Designing a minibinder against sulfopyruvate decarboxylase

The target is sulfopyruvate decarboxylase from the Terrabacteria group.

Target sequence: MTVTEHEQSQPTAELPPYAVAFVDALRQANVTLVGTLPESLLKSVYVGIDRAEDIRLVRVSNEADLPGLVAGAYLGGKRALMITENSGLRQACEPIARLAFAHHVPLVMVVSYRGDFGEPNWWGHNHSQVMGPLLDALRIPYRIVDRIDQLASSVEKAFLHADASQWPVCLVMTGECIEGGVA

Starting binder sequence: GFNEADLAYIEEIKDKYRTYFPSLSDDEIESMVDRVFKRYGKRAINIMKSLSFRTLLALLKAIAGL

This is the structural model for those sequences.
């Protein structure tokens, strides 16, 4: 039995500060749909979004579905973003590239930063090593978010930047942001 | 303006909604599809035609709020 599964199943459990701040950032930016393939680093964020009646969380079975969901919300006149582990960028690469290069769709993406400096699990190291070069190859600007107090402004700026450029942008949520919520 | 091929494609999209999202009424499908194509014109057609079936279904689901 894992502690994380118990917390996910108990809607009255108090959320850590970073998850509360993340949901607040989504609300302030008028984000109404979040697509995700859930992963453990941002588990509490997904719990927080599930509790928010004004934000719909759509779970997918493959990260390749996420760019389509975000593009569809954009066509539907709504602000949406996708959340996945940074490795999910590799799985979603084709639809991201097609929507960006062929159609200039302003996709807003958030990734958790598996394999950041100091990662003890060897299988995570390639996630961080590939992430930057992949985003660069796709011409996707990205910003590191390593403090909770950056969340609201970062989310709003991501939408403003994507909309002004008609191009995808990516926010990278670090372990420091998650750990900083545990003062 | 939409040519005959464009209008036929828009109808194909409505048919996909009827097939893959049966909880939507015909009125809901007509309204939301017409709104998307009215706002984005040929761009929406070009986007949808270029996508794999998996990506297209995800896109249509999000438009519908499903």
């Amino acid at each position: 039995m894992t502690v994380t599964e118990h917390e996910q199943s108990q809607p009255t459990a108090e959320l850590p500060p970073y998850a509360v701040a993340f949901v607040d950032a989504l609300r302030q930016a008028n984000v109404t749909l979040v697509g995700t393939l859930p992963e453990s680093l941002l588990k509490s964020v997904y719990v927080g979004i599930d509790r928010a009646e004004d934000i719909r969380l759509v779970r997918v079975s493959n990260e390749a579905d996420l760019p389509g969901l975000v593009a569809g919300a954009y066509l539907g006149g709504k602000r949406a973003l996708m959340i996945t582990e940074n490795s999910g960028l590799r799985q979603a690469c084709e639809p991201i590239a097609r929507l960006a290069f062929a159609h200039h769709v302003p996709l807003v993406m958030v990734v958790s930063y598996r394999g950041d400096f100091g990662e003890p699990n060897w299988w995570g190291h390639n996630h961080s090593q590939v992430m930057g070069p992949l985003l660069d190859a796709l011409r996707i600007p990205y910003r590191i978010v390593d403090r909770i107090d950056q969340l609201a402004s970062s989310v709003e700026k991501a939408f403003l930047h994507a909309d002004a450029s008609q191009w995808p942008v990516c926010l990278v949520m670090t372990g420091e942001c998650i750990e900083g919520g545990v003062a | 303006g939409f040519n005959e091929a464009d209008l036929a494609y828009i109808e194909e999209i409505k048919d996909k909604y009827r097939t893959y999202f049966p909880s939507l009424s015909d009125d809901e499908i007509e309204s939301m599809v017409d709104r998307v194509f009215k706002r984005y014109g040929k761009r929406a057609i070009n986007i949808m035609k270029s996508l794999s079936f998996r990506t297209l279904l995800a896109l249509l689901k999000a438009i519908a709020g499903l």

Every structure and outcome here reflects how a computer model sees the interface, and none was measured in a laboratory.

What does I47Y do to the starting binder, which serves as the first reference? Ile47, in the binder's third helix, rests against the target's His103. The mutation is predicted to destabilize the complex strongly, and no reliable binding arrangement emerges. A long, hydroxyl-tipped ring may fit poorly in the space that isoleucine occupies.

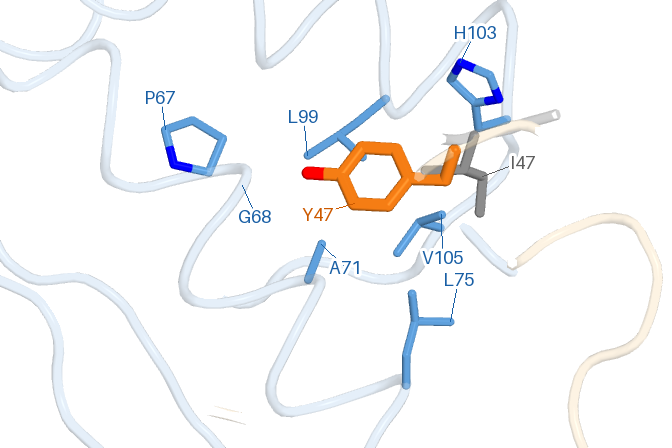
I47Y, with the old side chain in gray, the new one in orange and target residues, including Leu75, Leu99 and His103, in blue. These views use one predicted model apiece and draw its polar contacts as dashes; the text counts only contacts that most of the models share.

How does I47T/T55V/L59F fare? Ile47 touches the target's His103. In the binder's fourth helix, Thr55 grazes target Ala64, Gly68 and Pro95, while Leu59 lies against target Gly68, Gly72 and Leu75. Together the mutations are predicted to destabilize the complex. The binder's placement is uncertain, and the loss cannot be assigned to any one change.

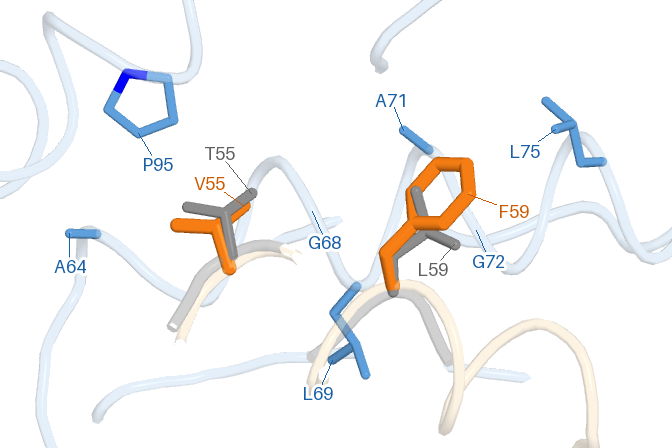
L59F and T55V near target Ala64, Gly68, Gly72, Leu75 and Pro95.

Does L66I, at the binder's C-terminus, matter? Leu66 hydrogen bonds through its backbone to the target's Arg56. Predicted stability is about the same, so the reference is kept. Isoleucine makes the same bond, as one might expect of a contact that uses the main chain.

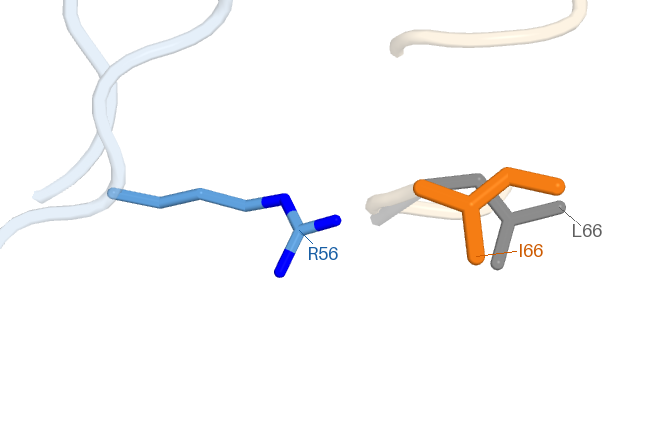
L66I beside the target's Arg56.

What about I47F, which replaces the isoleucine against target His103 with a purely nonpolar ring? This design is predicted to destabilize the complex, though less severely than the tyrosine version. It yields no dependable structure, but the comparison suggests that the ring's bulk is a problem and that tyrosine's hydroxyl adds to it.

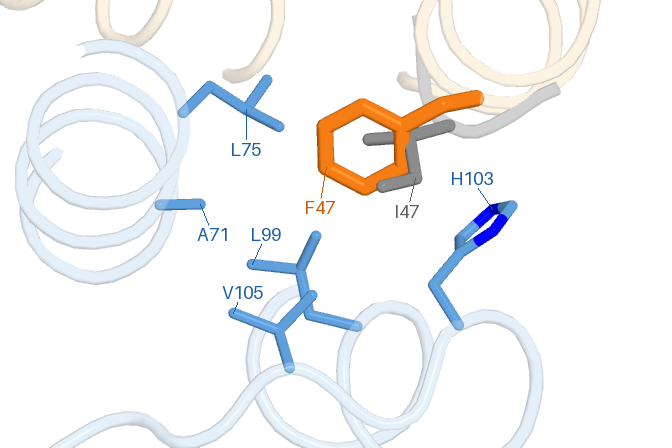
I47F among target Ala71, Leu75, Leu99, His103 and Val105.

What follows from R54N? Arg54, in the binder's fourth helix, leans on the target's Asp65 and forms a salt bridge with it. The prediction shows essentially no change in stability, and the mutation is not carried forward. Asn54 only brushes Asp65, but the backbone of binder Asn46 gains a hydrogen bond to target His103, and binder Ser50 settles against target Arg98 and His103. Binder Lys61 also no longer sits close to the like-charged target Arg56. These adjustments may offset the lost salt bridge, or the bridge may contribute little.

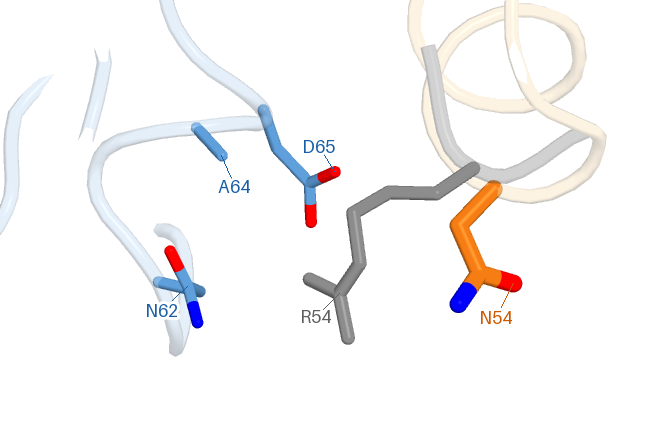
R54N with target Asn62, Ala64 and Asp65.

How does the interface respond to I47Q? Here a flexible, polar side chain replaces the isoleucine that meets target His103. A large destabilization is predicted, with no trustworthy placement of the binder. Since glutamine has no bulky ring, size is probably not the only constraint: the position seems to need nonpolar character too.

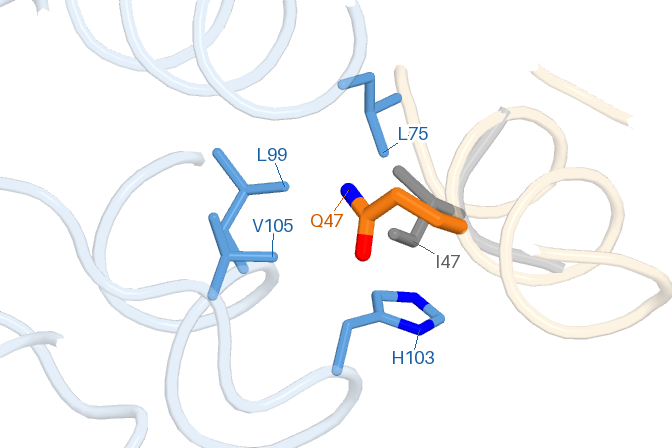
I47Q laid onto the reference's pose, near target Leu75, Leu99, His103 and Val105.

What is the effect of R43S? From the binder's third helix, Arg43 hydrogen bonds to the target's Tyr74 and to the backbone of its His103 and His104. Serine is predicted to destabilize the complex. The new contacts cannot be read with confidence, but such a short side chain is unlikely to reach arginine's partners.

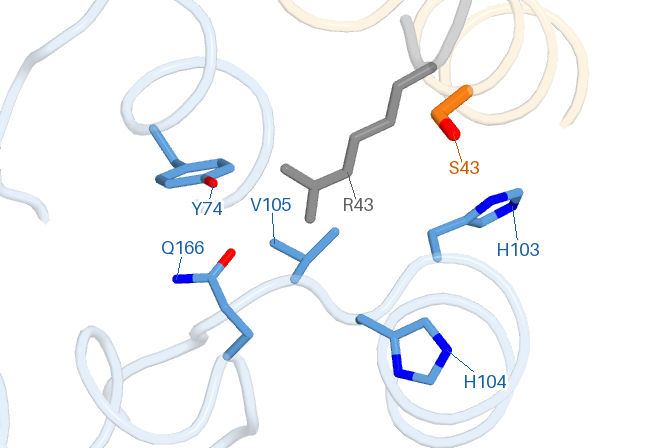
R43S with target Tyr74, His103, His104 and Val105.

Does K61R, an exchange of one positive residue for another, make a difference? Lys61, in the binder's fourth helix, lies near the target's Arg56, which is also positive. The mutation is predicted to stabilize the complex, and this design becomes the reference. Arg61 remains close to the same like charge, so the contacts do not explain the gain.

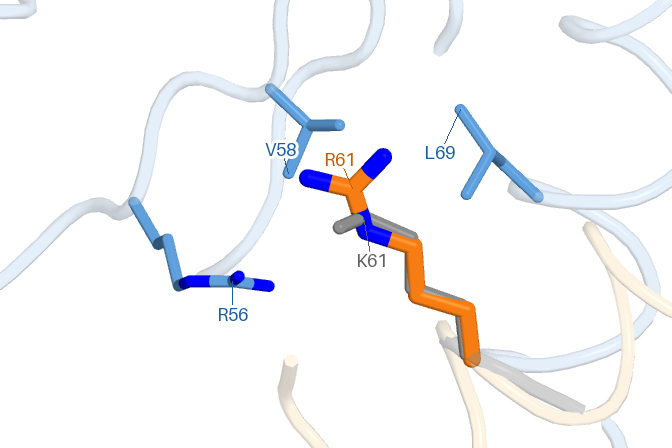
K61R near target Arg56, Val58 and Leu69.

What happens when Y40I/I47N/A62K is added? Tyr40, in the binder's second helix, contacts target Tyr74 and Leu75 and hydrogen bonds to the backbone of Tyr74. Ile47 meets target His103, and Ala62, in the fourth helix, sits against target Leu69 and Gly72. The combination is predicted to destabilize the complex greatly and leaves the binding geometry unresolved. A lost hydrogen bond at 40, polarity at 47 and crowding at 62 are all plausible causes that this design cannot separate.

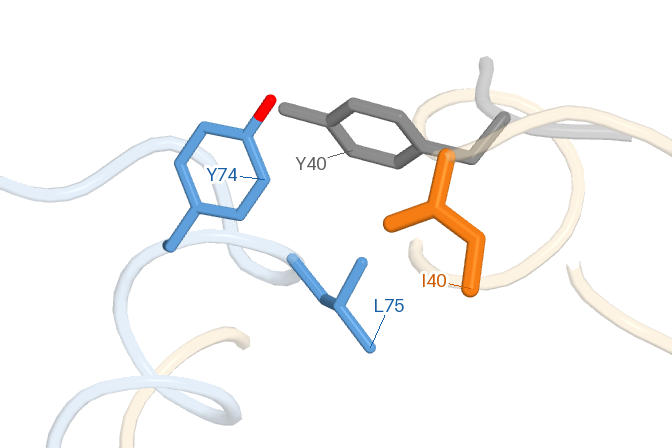
Y40I laid onto the reference's pose, beside target Tyr74 and Leu75.

Where does M48T/A58W/G65E lead? Met48, in the third helix, lightly touches target Leu75, and Gly65, in the binder's tail, just reaches target Arg56. Ala58, in the fourth helix, nestles against target Asp65, Gly68 and Leu69. The set is predicted to destabilize the complex. Trp58 keeps alanine's partners, adds target Val58 and Val60 and hydrogen bonds to Asp65. The backbone of Glu65 bonds to Arg56, while Thr48 has no lasting contact. Elsewhere, binder Tyr40 and Arg43 both lose hold of target Tyr74, with Tyr40 bonding to the Leu75 backbone instead. Local gains may thus come at a cost across the interface, though no single mutation can be blamed.

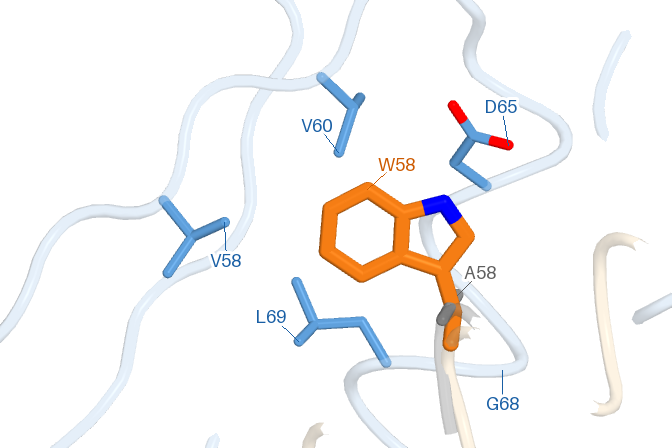
A58W with target Val58, Val60, Asp65, Gly68 and Leu69.

How does M48I/T55D/R61Q compare with the reference? Met48 skims target Leu75, Thr55 skims target Ala64, Gly68 and Pro95, and Arg61 lies near target Arg56. Destabilization is predicted, without a clear bound structure. Aspartate may be unwelcome near the target's acidic Asp65, and the earlier benefit of Arg61 is given up, but neither effect is isolated here.

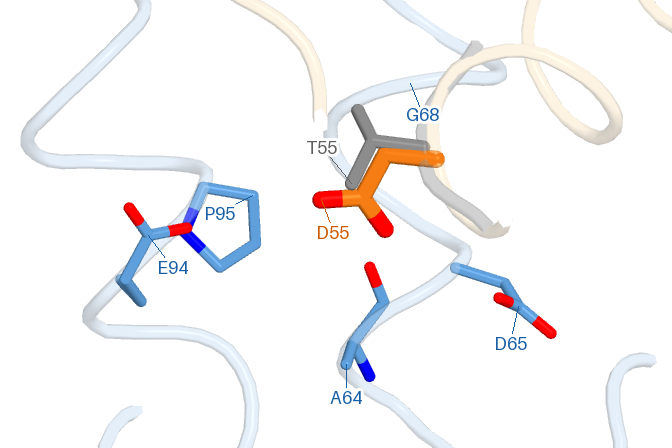
T55D laid onto the reference's pose, near target Ala64, Asp65, Glu94 and Pro95.

What does T55F do alone? The threonine makes only faint contact with target Ala64, Gly68 and Pro95. Phenylalanine is predicted to destabilize the complex severely, and the binder cannot be placed reliably. The gap is probably too shallow for a ring, a reminder that light contact need not mean spare room.

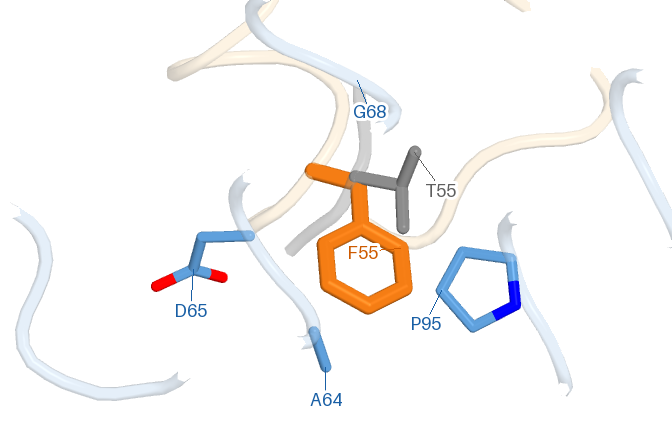
T55F with target Ala64, Asp65, Gly68 and Pro95.

What if R54E reverses a charge? In the current reference, Arg54 touches target Asn62 and forms its salt bridge with target Asp65. The reversal is predicted to destabilize the complex. Glu54 finds no consistent partner and the binder shifts: its Ile47 leaves target His103 for Ala71, Leu75 and Leu99, and its Arg43 and Ser50 lose their hydrogen bonds to target Tyr74 and His103, respectively. Because neutral asparagine was tolerated, repulsion from Asp65 is a likelier cause than the missing bridge.

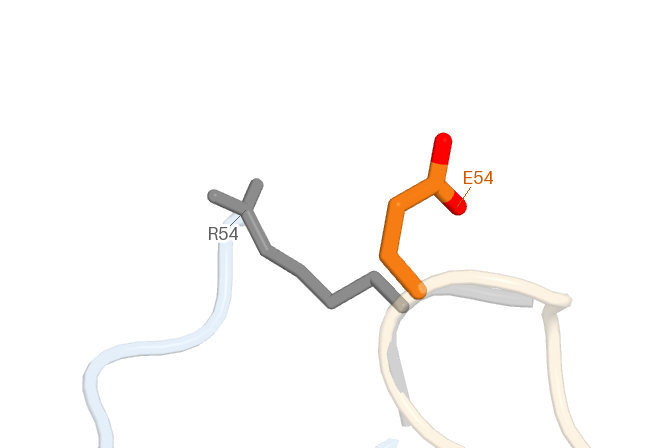
R54E with the old binder laid onto the new pose, and no target residue near enough to draw.

What comes of L59Q? Leu59 covers Gly68, Ala71, Gly72 and Leu75 along a target helix. Glutamine is predicted to destabilize the complex. It retains the glycines but loses Ala71 and Leu75. Binder Ala58 also parts from target Asp65 and Gly68, although binder Ile47 picks up target Val105. An amide probably suits this nonpolar patch poorly, since it must shed water and gets little in return.

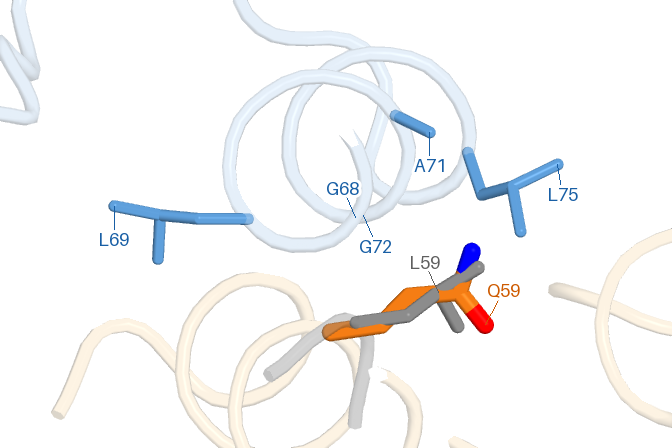
L59Q facing target Gly68, Ala71, Gly72 and Leu75.

How does I47Q behave now that the reference carries Arg61? Ile47 still rests against the target's His103. Once again the mutation is predicted to destabilize the complex strongly, and no credible arrangement is found. The benefit at position 61 apparently cannot make up for a polar residue at 47.

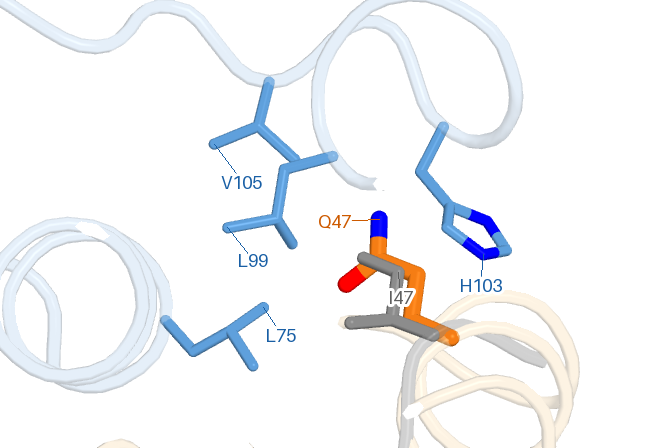
I47Q with target Leu75, Leu99, His103 and Val105.

Does M32I change anything? Met32 belongs to the binder's second helix and has no persistent contact with the target. The mutation is predicted to leave stability much as it is, and the reference stands. Ile32 likewise stays off the interface, which probably accounts for the result, although the backbone of binder Ser50 gains a hydrogen bond to target Arg98.

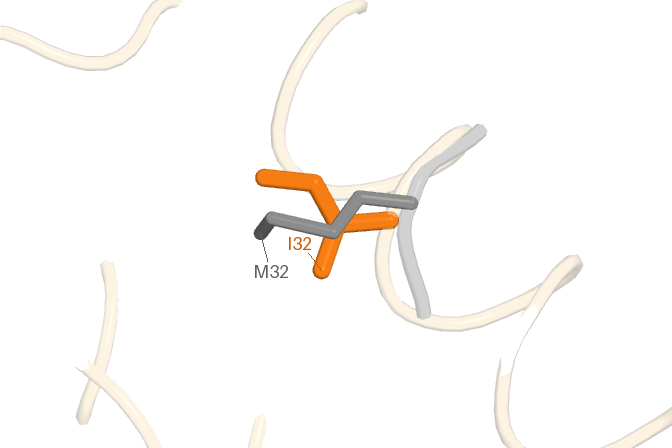
M32I, with no target residue near enough to draw.

What does removing a methyl group through A62G do? Ala62 sits against the target's Leu69 and Gly72. This mutation is predicted to stabilize the complex strongly, and it joins K61R in the reference. Backbone-to-backbone hydrogen bonds appear between binder Gly62 and target Ala73 and between binder Ile63 and target Gly72, while binder Arg61 now lies against target Leu69. Glycine usually costs a helix some stability, but here it seems to let the two main chains draw closer.

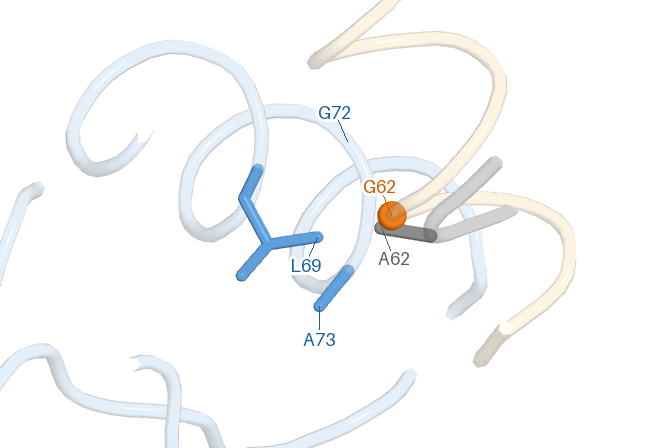
A62G opposite target Leu69, Gly72 and Ala73.

How does Y40H/R43W/L59M fare? In this reference, Tyr40 contacts target Tyr74 and Leu75, Arg43 bonds to the backbone of target His103 and His104, and Leu59 touches target Gly68, Gly72 and Leu75. The combination is predicted to stabilize the complex and becomes the reference. His40 rests on Leu75 and hydrogen bonds to its backbone. Trp43 keeps the bond to the His103 backbone while spreading over target Tyr74, Leu75 and Val105, and Met59 covers target Ala71, Gly72 and Leu75. Binder Gly65 gains a backbone bond to target Arg56, but the main-chain bonds of Gly62 and Ile63 disappear, as does the contact between Ile63 and Leu75. Broader nonpolar coverage may outweigh these losses, though the credit belongs to the three mutations as a group.

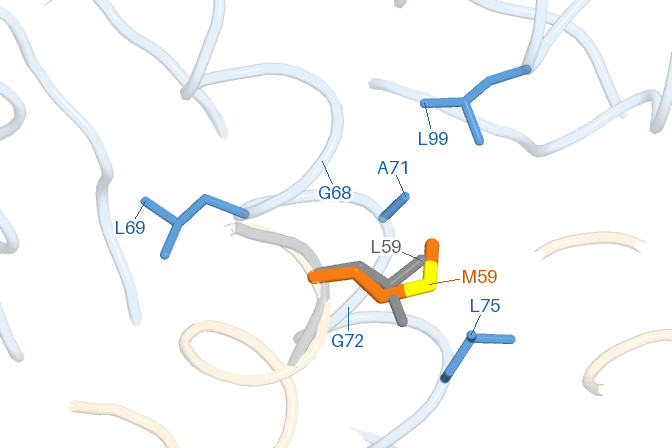
L59M with target Gly68, Ala71, Gly72, Leu75 and Leu99.

Which design is best overall? It is the one carrying Y40H/R43W/L59M/K61R/A62G, a set predicted to stabilize the complex greatly relative to the start.

Final binder sequence: GFNEADLAYIEEIKDKYRTYFPSLSDDEIESMVDRVFKRHGKWAINIMKSLSFRTLLAMLRGIAGL

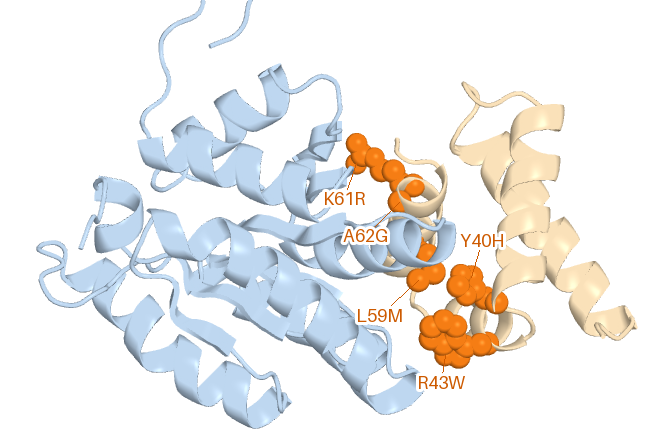
The whole final complex, with the target in pale blue, the binder in pale orange and the side chains that differ from the start as orange spheres.

What, then, does this target want from a binder? The predictions favor a close, largely nonpolar fit along the target helix that carries Gly68, Ala71, Gly72 and Leu75. On the binder's fourth helix, that means glycine at 62, leucine or methionine at 59, and arginine over lysine at 61. Small residues, threonine at 55 and alanine at 58, remain the best supported choices there.

Around the target's Tyr74, Leu75 and His103, the predictions favor isoleucine at binder position 47, since every design that replaces it fares worse. Position 43 appears to need a large hydrogen bond donor, arginine or tryptophan, and position 40 is served by a polar ring, tyrosine or histidine. His40, Trp43 and Met59 are supported only as a set.

The predictions argue against aromatic or polar residues at binder position 47, a bulky ring at 55, serine at 43, glutamine at 59, and a negative charge at 54, facing the target's Asp65. They are indifferent to asparagine at 54 and to isoleucine at 32 or 66.